The binder covers a surface of helices and connecting loops on an HTH luxR-type domain-containing protein, where basic side chains lie among hydrophobic ones. It is an antibody Fv with a heavy chain (HC) and a light chain (LC). Every structure and binding effect described here is computed, and none is measured.

Target sequence: MTARPENCVDLSAVGDDDRKILNLLYAGFSDASIARRLGVGHRTVQRRVQRLMEQLRANGRVALGARAQELGLLRAMRPPYETGGHPLERTPSRNP

Starting Fv: VH: QVHLVQSGAEVKKPGASVKVSCKASGYIFTDFYMHWVRQAPGQRLEWMGWIDPEDGETRYSQKFQDRVTITRDTSASTAYMELSSLRSEDTAVYYCALPSVEEGSGSLGIWGQGTMVTVSS VL: DIVMTQSPDSLAVSLGERATINCKSSQNLTESKSGITFFAWYQQKPGQPPKLLFYWASYRASGVPDRFSGSGSGTDFTLTISSLQAEDVAVYYCHQFFNFIPTFGGGTKVEIK

Structure prediction before any mutation:
């Protein structure tokens, strides 16, 4: 396994808007559909997806989705009713 | 800080047209769709349409499709809504609105102050 | 178009008491894989534009007091004011943006009893 260490990626640069894009991308929406659902321009979505690929060191949309899942970024889309930490943290069950 | 500033109130006769402007500041104008929503006195909010200011693509509500034209001038960071063939029931406050950049949700978090259009015989 | 039905049309509540507003959509607004619900609540006071209260059904917009809560998914949604205050007198609107043609509910007018 040649994956880069997770700690080398600056997750603080991934904002809530980026997480919304990542969740819709993971759900299989095109950039155009993501744009219309979020009210963000289509080219702006394209630029943000490209930037996220660079930030998360992903080569392509499939890799980006996989990286987002590995890093726990997709859970931020559910209401934070189960965690004692910040909204982007995985559920406490990962501890046991 | 994001601001949407609309043109002033209008009084029109039936059959005329009205063009309301919405000047945007505090963000990159082409990054977000602009929506137009109206509200007749005592009635619900009615979505009229949106424009993608980058390429000018529009979508209109079926109710208004044959009478509304939404445009923009990117050099002026301004969107426009024109409603033709005015009737008395078009008397309403007309709003421009855009998604909140901070929430990034697709919901309409930023609204202009509204433009009262009165159509009187 | 997706029809948004609010109930009640108007509501009179004593100061400090709970106010509950319901909205039902004609279609499921929750995207099943992501869990995102494309639904919002707005407050509108006389002479003012609408103010966003909640997006994605339950996510609080900036500056919205803790006494407000939004809940629901799928087709059934609730806005609750746990302890009504004088400044909460307003009309409340639900809003869907699941598809490319957003629609609003008919509104619920909240008054002090």
């Amino acid at each position: 396994m040649t994956a880069r260490p997770e700690n080398c990626v600056d997750l603080s640069a991934v904002g809530d808007d980026d997480r919304k894009i990542l969740n819709l991308l993971y759900a299989g929406f095109s950039d155009a559909s993501i744009a219309r659902r979020l009210g963000v321009g289509h080219r702006t979505v394209q630029r943000r997806v490209q930037r996220l690929m660079e930030q998360l060191r992903a080569n392509g949309r499939v890799a980006l989705g996989a990286r987002a899942q590995e890093l726990g970024l997709l859970r931020a889309m559910r209401p934070p009713y189960e965690t004692g930490g910040h909204p982007l943290e995985r559920t406490p069950s990962r501890n046991p | 800080q994001v601001h949407l500033v609309q043109s002033g109130a209008e009084v029109k006769k039936p059959g005329a047209s009205v063009k309301v402007s919405c000047k945007a500041s505090g963000y990159i104008f082409t990054d977000f769709y602009m929506h137009w929503v109206r509200q007749a006195p005592g009635q619900r909010l009615e979505w009229m349409g949106w424009i993608d200011p980058e390429d000018g693509e529009t979508r209109y509500s079926q109710k208004f499709q044959d009478r509304v034209t939404i445009t923009r001038d990117t050099s002026a960071s301004t969107a426009y809504m024109e409603l033709s063939s005015l009737r008395s029931e078009d008397t309403a406050v007309y709003y421009c609105a855009l998604p909140s950049v901070e929430e990034g949700s697709g919901s309409l978090g930023i609204w202009g102050q509204g433009t009262m259009v009165t159509v009187s015989s | 178009d997706i029809v948004m039905t609010q109930s009640p049309d108007s509501l009179a509540v004593s100061l400090g008491e709970r106010a509950t507003i319901n909205c039902k959509s004609s279609q499921n607004l929750t995207e099943s894989k992501s869990g995102i619900t494309f639904f919002a609540w707005y407050q509108q006071k006389p002479g003012q534009p609408p103010k966003l209260l909640f997006y994605w059904a339950s996510y609080r917009a900036s500056g919205v007091p803790d006494r407000f809560s939004g809940s629901g998914s799928g087709t059934d949604f609730t806005l609750t004011i746990s302890s009504l205050q004088a400044e909460d007198v307003a009309v409340y609107y639900c809003h869907q943006f699941f598809n490319f043609i957003p629609t609003f509910g008919g509104g619920t007018k909240v008054e002090i009893k």

Numbering is sequential along each chain, and residues without an HC or LC label belong to the target. Each mutant is compared with the parent, the best design up to that point.

The starting Fv has no reliable pose, so its residues have no assignable contacts. LC E31F replaces an acid in CDR-L1 with an aromatic ring. The mutant ranks worse, and its placement remains too uncertain to say why.

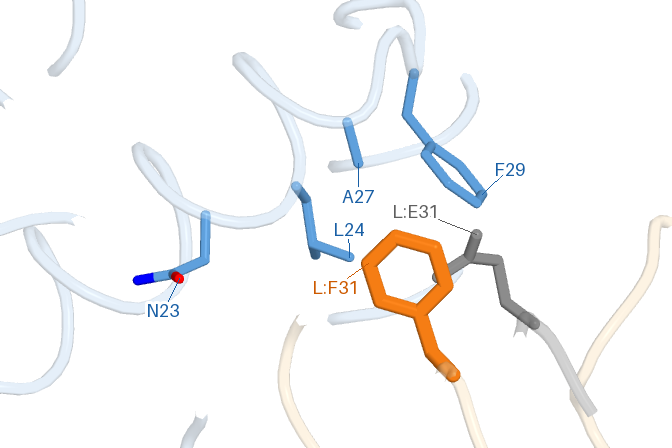
LC E31F near Asn23, Leu24, Ala27 and Phe29, with the old side chain gray, the new one orange and target residues blue. Each close-up shows one of several predicted models, with close polar atoms joined by dashes; the discussion ignores those that don't recur across predictions.

HC D31E lengthens an acid in CDR-H1, while HC G106R adds bulk and positive charge to CDR-H3. Computed binding goes down. No dependable pose emerges, and the two effects cannot be separated.

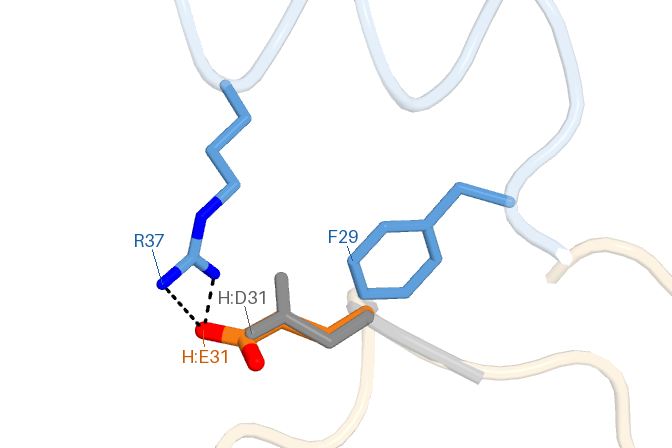
HC D31E near Phe29 and Arg37, with the old binder laid onto the new pose.

HC Y33W enlarges a ring in CDR-H1, and LC F98V removes one from CDR-L3. This pair is expected to give a weaker binder, again without a settled pose to explain it.

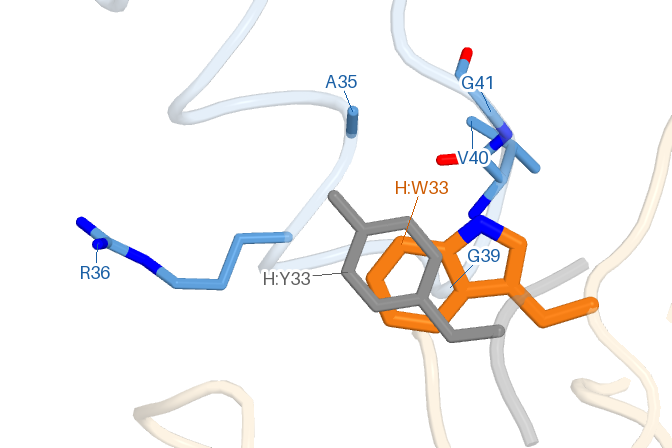
HC Y33W near Ala35, Arg36, Gly39, Val40 and Gly41.

In CDR-H2, HC E57F exchanges a carboxylate for a phenyl ring. It ranks worse. Losing an acid could be costly against a basic surface, but the pose is still unresolved.

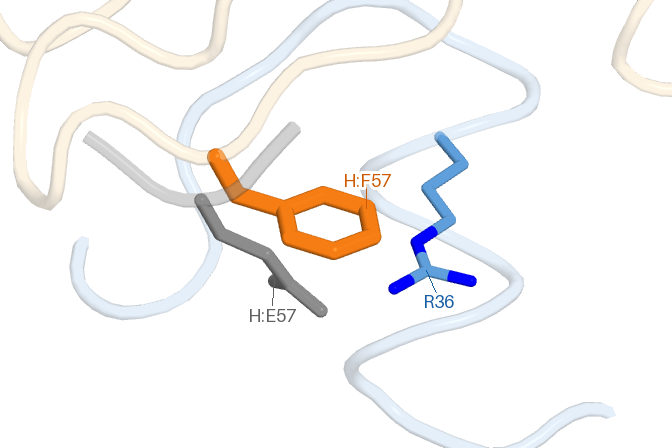
HC E57F near Arg36.

LC F98R puts a positive charge in place of a CDR-L3 ring. Computed binding falls, and with the docking still uncertain the cause is unknown.

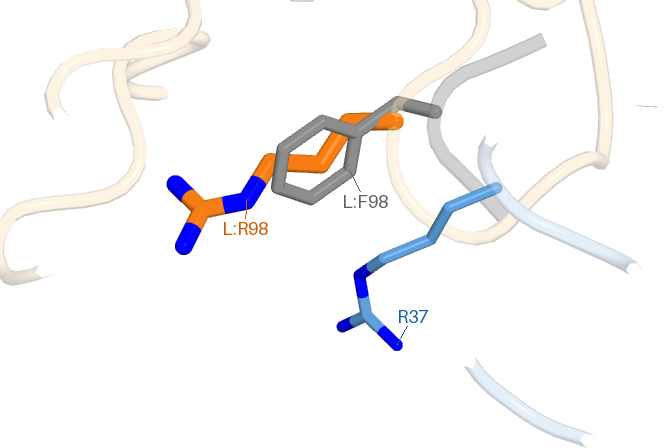
LC F98R near Arg37.

HC E54D shortens a CDR-H2 acid that has no defined partner. The mutant ranks better and becomes the parent. A credible pose now appears, in which HC Asp54 lies against Arg43 and forms a salt bridge with it. Since the charge is unchanged, the shorter reach probably positions the carboxylate more suitably.

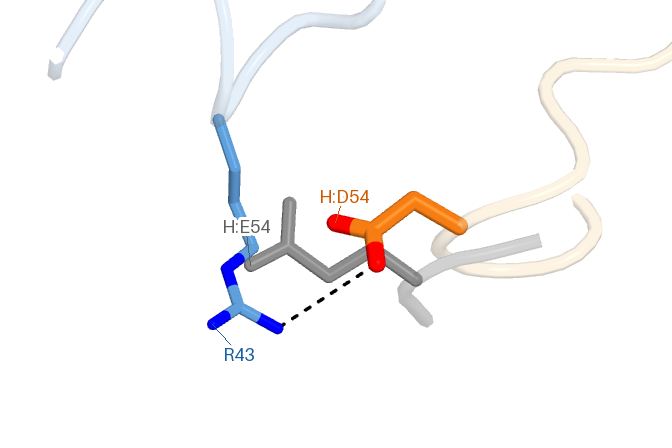
HC E54D beside Arg43.

LC F38W enlarges a CDR-L1 ring that rests against Leu24 and Arg37. Computed binding goes up, and the change is kept. The indole retains both partners and reaches Leu38, plausibly covering this hydrophobic patch more fully. LC Glu31 gains a salt bridge with Arg37, although LC Ile36 leaves Leu24 and HC Gly106 loses a backbone hydrogen bond with Leu38.

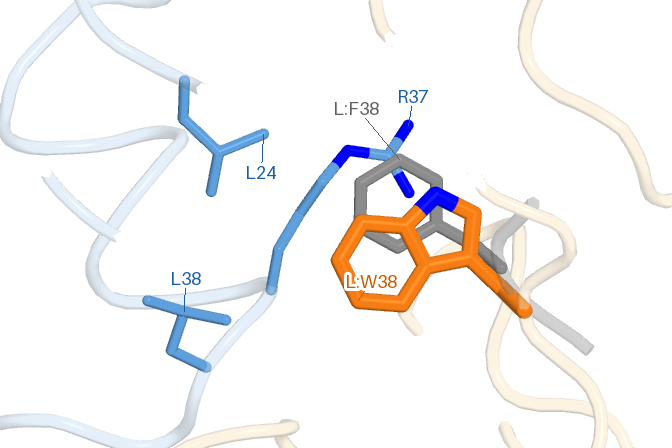
LC F38W with Leu24, Arg37 and Leu38.

HC D52E lengthens a CDR-H2 acid that hydrogen-bonds to the His42 backbone, and HC G104P replaces a CDR-H3 glycine that grazes Asp17, Lys20 and Leu38. The mutant is expected to be a stronger binder, so both changes carry forward. HC Glu52 only brushes Gly41 and His42, whereas HC Pro104 packs against Asp17 and Val40 and hydrogen-bonds through its backbone to Lys20. The HC Gly106 bond to Leu38 returns and LC Ser34 meets Phe29, while LC Trp38 loses Leu38. Proline may steady the loop, but neither change is tested alone.

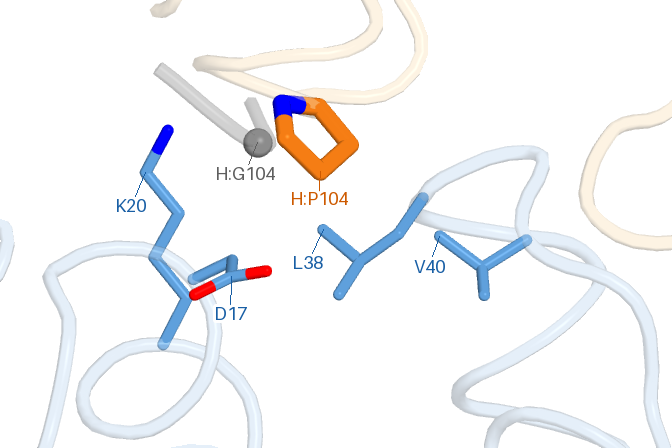
HC G104P with Asp17, Lys20, Leu38 and Val40.

HC D31P alters a residue that shares a backbone hydrogen bond with Gly41, contacts and hydrogen-bonds to Thr44, and forms a salt bridge with Arg47. Computed binding drops sharply. The pose is no longer reliable, probably because proline lacks both a carboxylate and an amide hydrogen and also constrains the backbone.

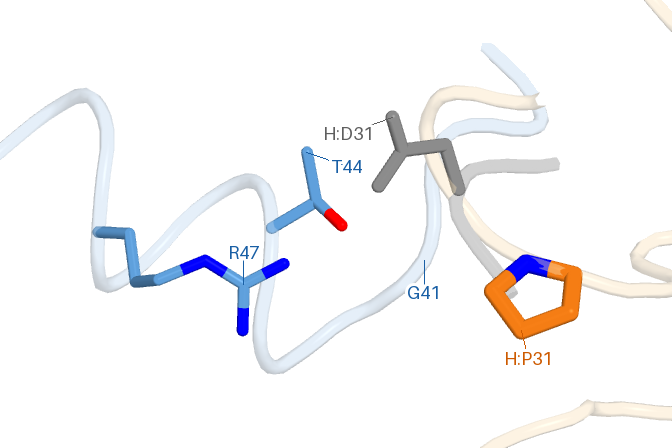
HC D31P laid onto the parent's pose, with Gly41, Thr44 and Arg47.

HC S105P changes a serine that lightly touches Lys20, Arg37 and Leu38. With it, LC Y59L replaces a CDR-L2 tyrosine that hydrogen-bonds to the backbone of Ala76, Met77 and Arg78 and lies against Met77, Arg78 and Pro79. The pair ranks far worse. HC Pro105 keeps the same faint contacts, but LC Leu59 has no stable partner. HC Pro104 also loses its bond to Lys20, and HC Arg59 comes near the like-charged Arg36. Loss of the tyrosine's ring and hydroxyl is a likely cause, though the new proline may contribute.

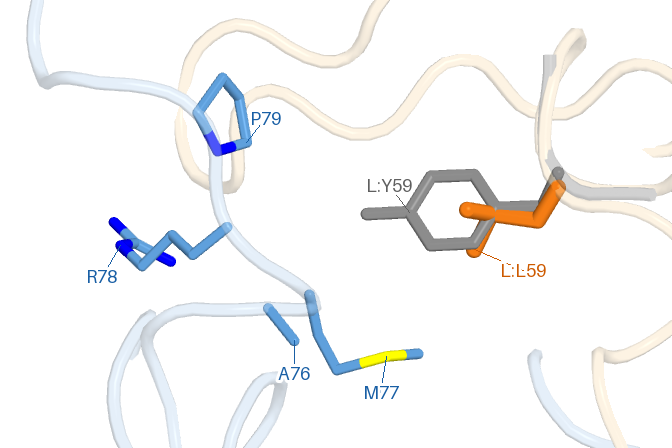
LC Y59L with Ala76, Met77, Arg78 and Pro79.

HC E52N substitutes a neutral amide for the acid that skims Gly41 and His42. A weaker binder is expected. HC Asn52 makes no lasting contact, although HC Glu57 gains a salt bridge with Arg36. Negative charge at HC 52 may help on this basic surface even with little direct contact.

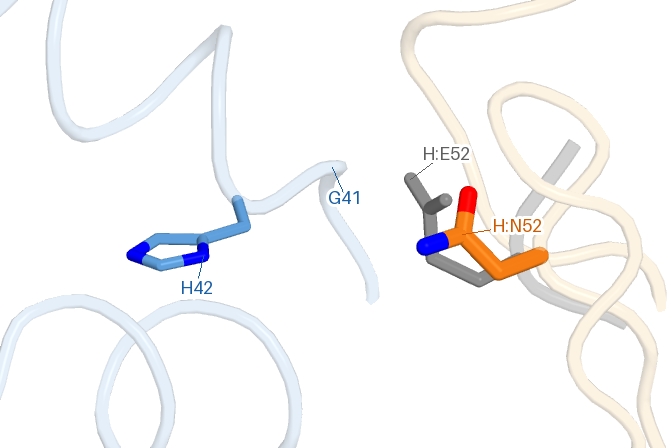
HC E52N near Gly41 and His42.

HC Y33F removes the hydroxyl from a tyrosine that lies across Ala35, Arg36, Gly39, Val40 and Gly41 and shares a backbone hydrogen bond with Gly39. Computed binding is essentially unchanged, and the parent stays. Phenylalanine preserves all these contacts, and HC Glu57 again pairs with Arg36. The hydroxyl appears dispensable.

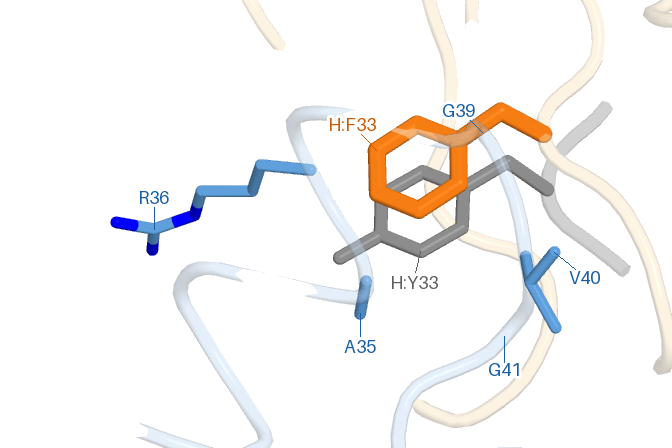
HC Y33F with Ala35, Arg36, Gly39, Val40 and Gly41.

HC Y33V replaces that same ring with a short branched side chain, while HC S105G trims the serine near Lys20, Arg37 and Leu38. The mutant ranks much worse and has no trustworthy pose. Valine probably cannot span the tyrosine's footprint, but a more flexible CDR-H3 could also be responsible.

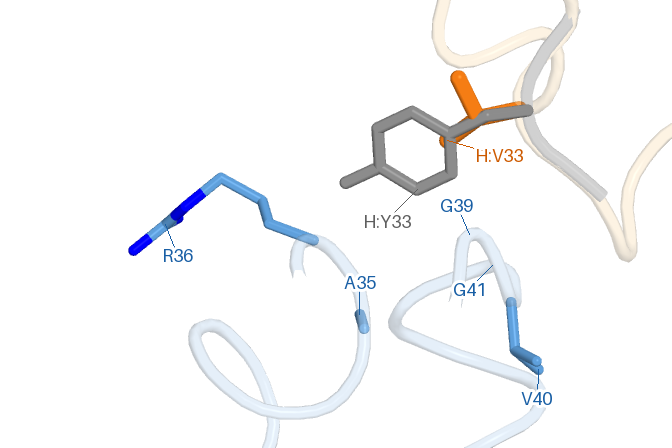
HC Y33V laid onto the parent's pose, with Ala35, Arg36, Gly39, Val40 and Gly41.

LC I36V shortens a CDR-L1 side chain that leans on Met77. It ranks about level with the parent and is not adopted. Valine only grazes Leu24 and Met77, suggesting that close packing here contributes little.

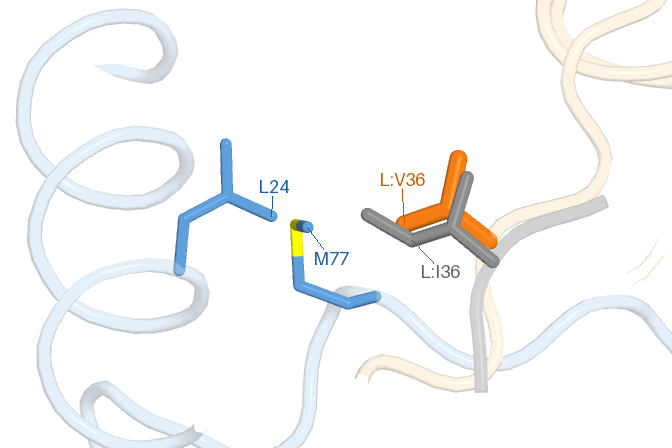
LC I36V near Leu24 and Met77.

HC D31Y places a ring where the aspartate engages Gly41, Thr44 and Arg47. Computed binding goes down. Tyrosine keeps the Gly41 backbone bond and packs against Thr44, but loses the Thr44 hydrogen bond and the Arg47 salt bridge. Elsewhere, HC Glu52 settles against Gly41 and LC Lys33 loses a bond to the Gly28 backbone. The retained backbone bond may explain why tyrosine costs less than proline, while both results point to the value of the acid.

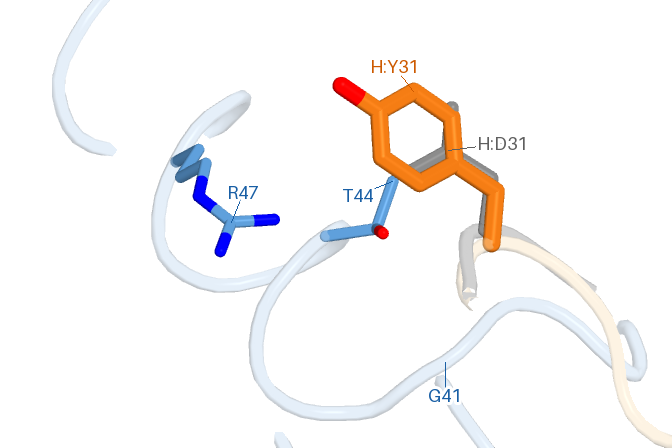
HC D31Y with Gly41, Thr44 and Arg47.

LC F100G deletes a CDR-L3 ring that packs against Arg36 and Arg37. Computed binding holds roughly steady, and the parent is retained. Glycine scarcely reaches Arg36 and LC Lys33 leaves Gly28, but LC Trp38 regains Leu38 and LC Asn99 hydrogen-bonds to Arg37. These gains may offset the missing ring.

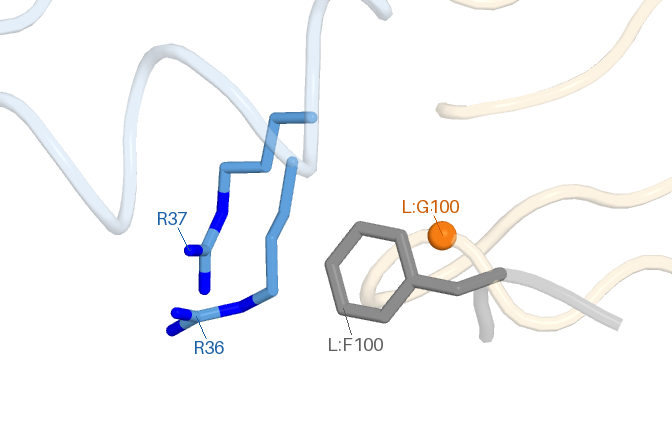
LC F100G near Arg36 and Arg37.

HC G106E adds an acid to the glycine whose backbone bonds with Leu38, and LC W56F shrinks a CDR-L2 ring resting on Lys20 and Met77. The mutant is expected to be a much weaker binder. The backbone bond of HC Glu106 shifts to Arg37, LC Phe56 keeps only Met77, and LC Lys33 and LC Ser34 lose Gly28 and Phe29, respectively. A displaced loop, reduced aromatic coverage or both could account for the decline.

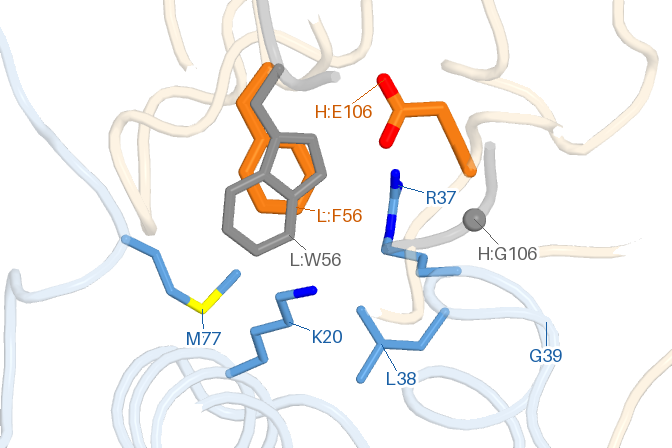
HC G106E and LC W56F with Lys20, Arg37, Leu38, Gly39 and Met77.

HC F32S puts a small polar residue in place of a CDR-H1 ring that contacts Val40. Computed binding goes up, and the change is kept. Serine just brushes Gly39 and Gly41, while HC Asp54 gains a hydrogen bond to the Arg43 backbone. Less bulk may let the neighboring loops seat better, though the serine's own contacts do not explain the gain.

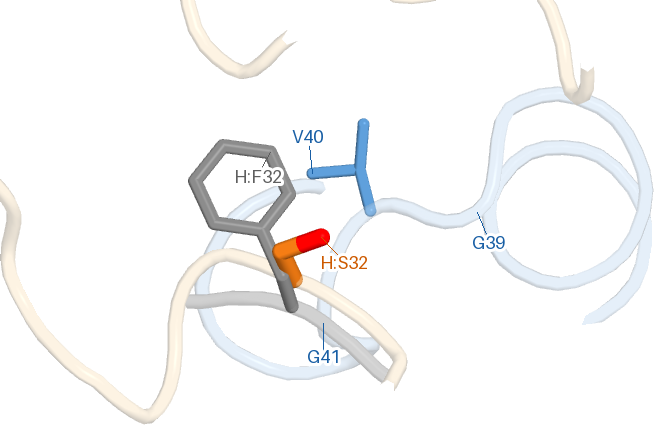
HC F32S near Gly39, Val40 and Gly41.

This mutant is the best design overall, combining HC F32S, D52E, E54D and G104P with LC F38W. It ranks far better than the starting Fv, and its interface is predicted with moderate confidence.

Final Fv: VH: QVHLVQSGAEVKKPGASVKVSCKASGYIFTDSYMHWVRQAPGQRLEWMGWIEPDDGETRYSQKFQDRVTITRDTSASTAYMELSSLRSEDTAVYYCALPSVEEPSGSLGIWGQGTMVTVSS VL: DIVMTQSPDSLAVSLGERATINCKSSQNLTESKSGITWFAWYQQKPGQPPKLLFYWASYRASGVPDRFSGSGSGTDFTLTISSLQAEDVAVYYCHQFFNFIPTFGGGTKVEIK

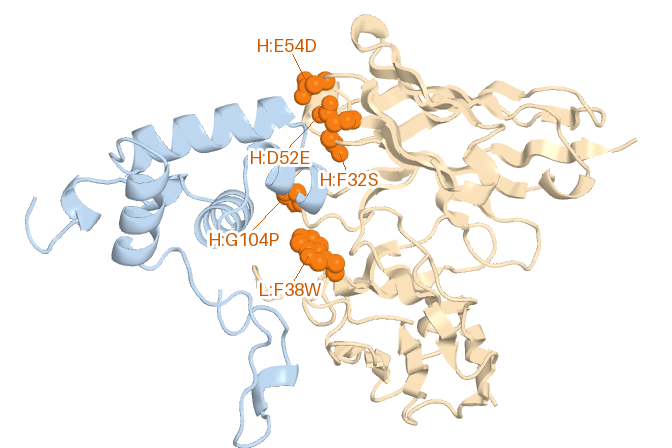
The final complex, with the target pale blue, the binder pale orange and side chains that differ from the start as orange spheres.

The predictions favor acids along the target segment from Gly41 to Arg47: aspartate at HC 31 for Thr44 and Arg47, aspartate at HC 54 for Arg43, and glutamate rather than asparagine at HC 52, which bonds to the His42 backbone in the final model. Beside these, they favor a small residue at HC 32 and a tyrosine or phenylalanine ring at HC 33 across Ala35 to Val40. In the light chain, tryptophan is preferred at LC 38 against Arg37, and Glu31 of the LC pairs with the same arginine.

On evidence from paired changes only, the models also favor proline at HC 104, glycine at HC 106 for the Leu38 backbone, tryptophan at LC 56 over Lys20 and Met77, and tyrosine at LC 59 for the Met77 backbone. LC 36 and LC 100 tolerate smaller residues. The predictions argue against removing the acids, above all with proline at HC 31, and, less directly, against shrinking the rings at HC 33, LC 56 and LC 59.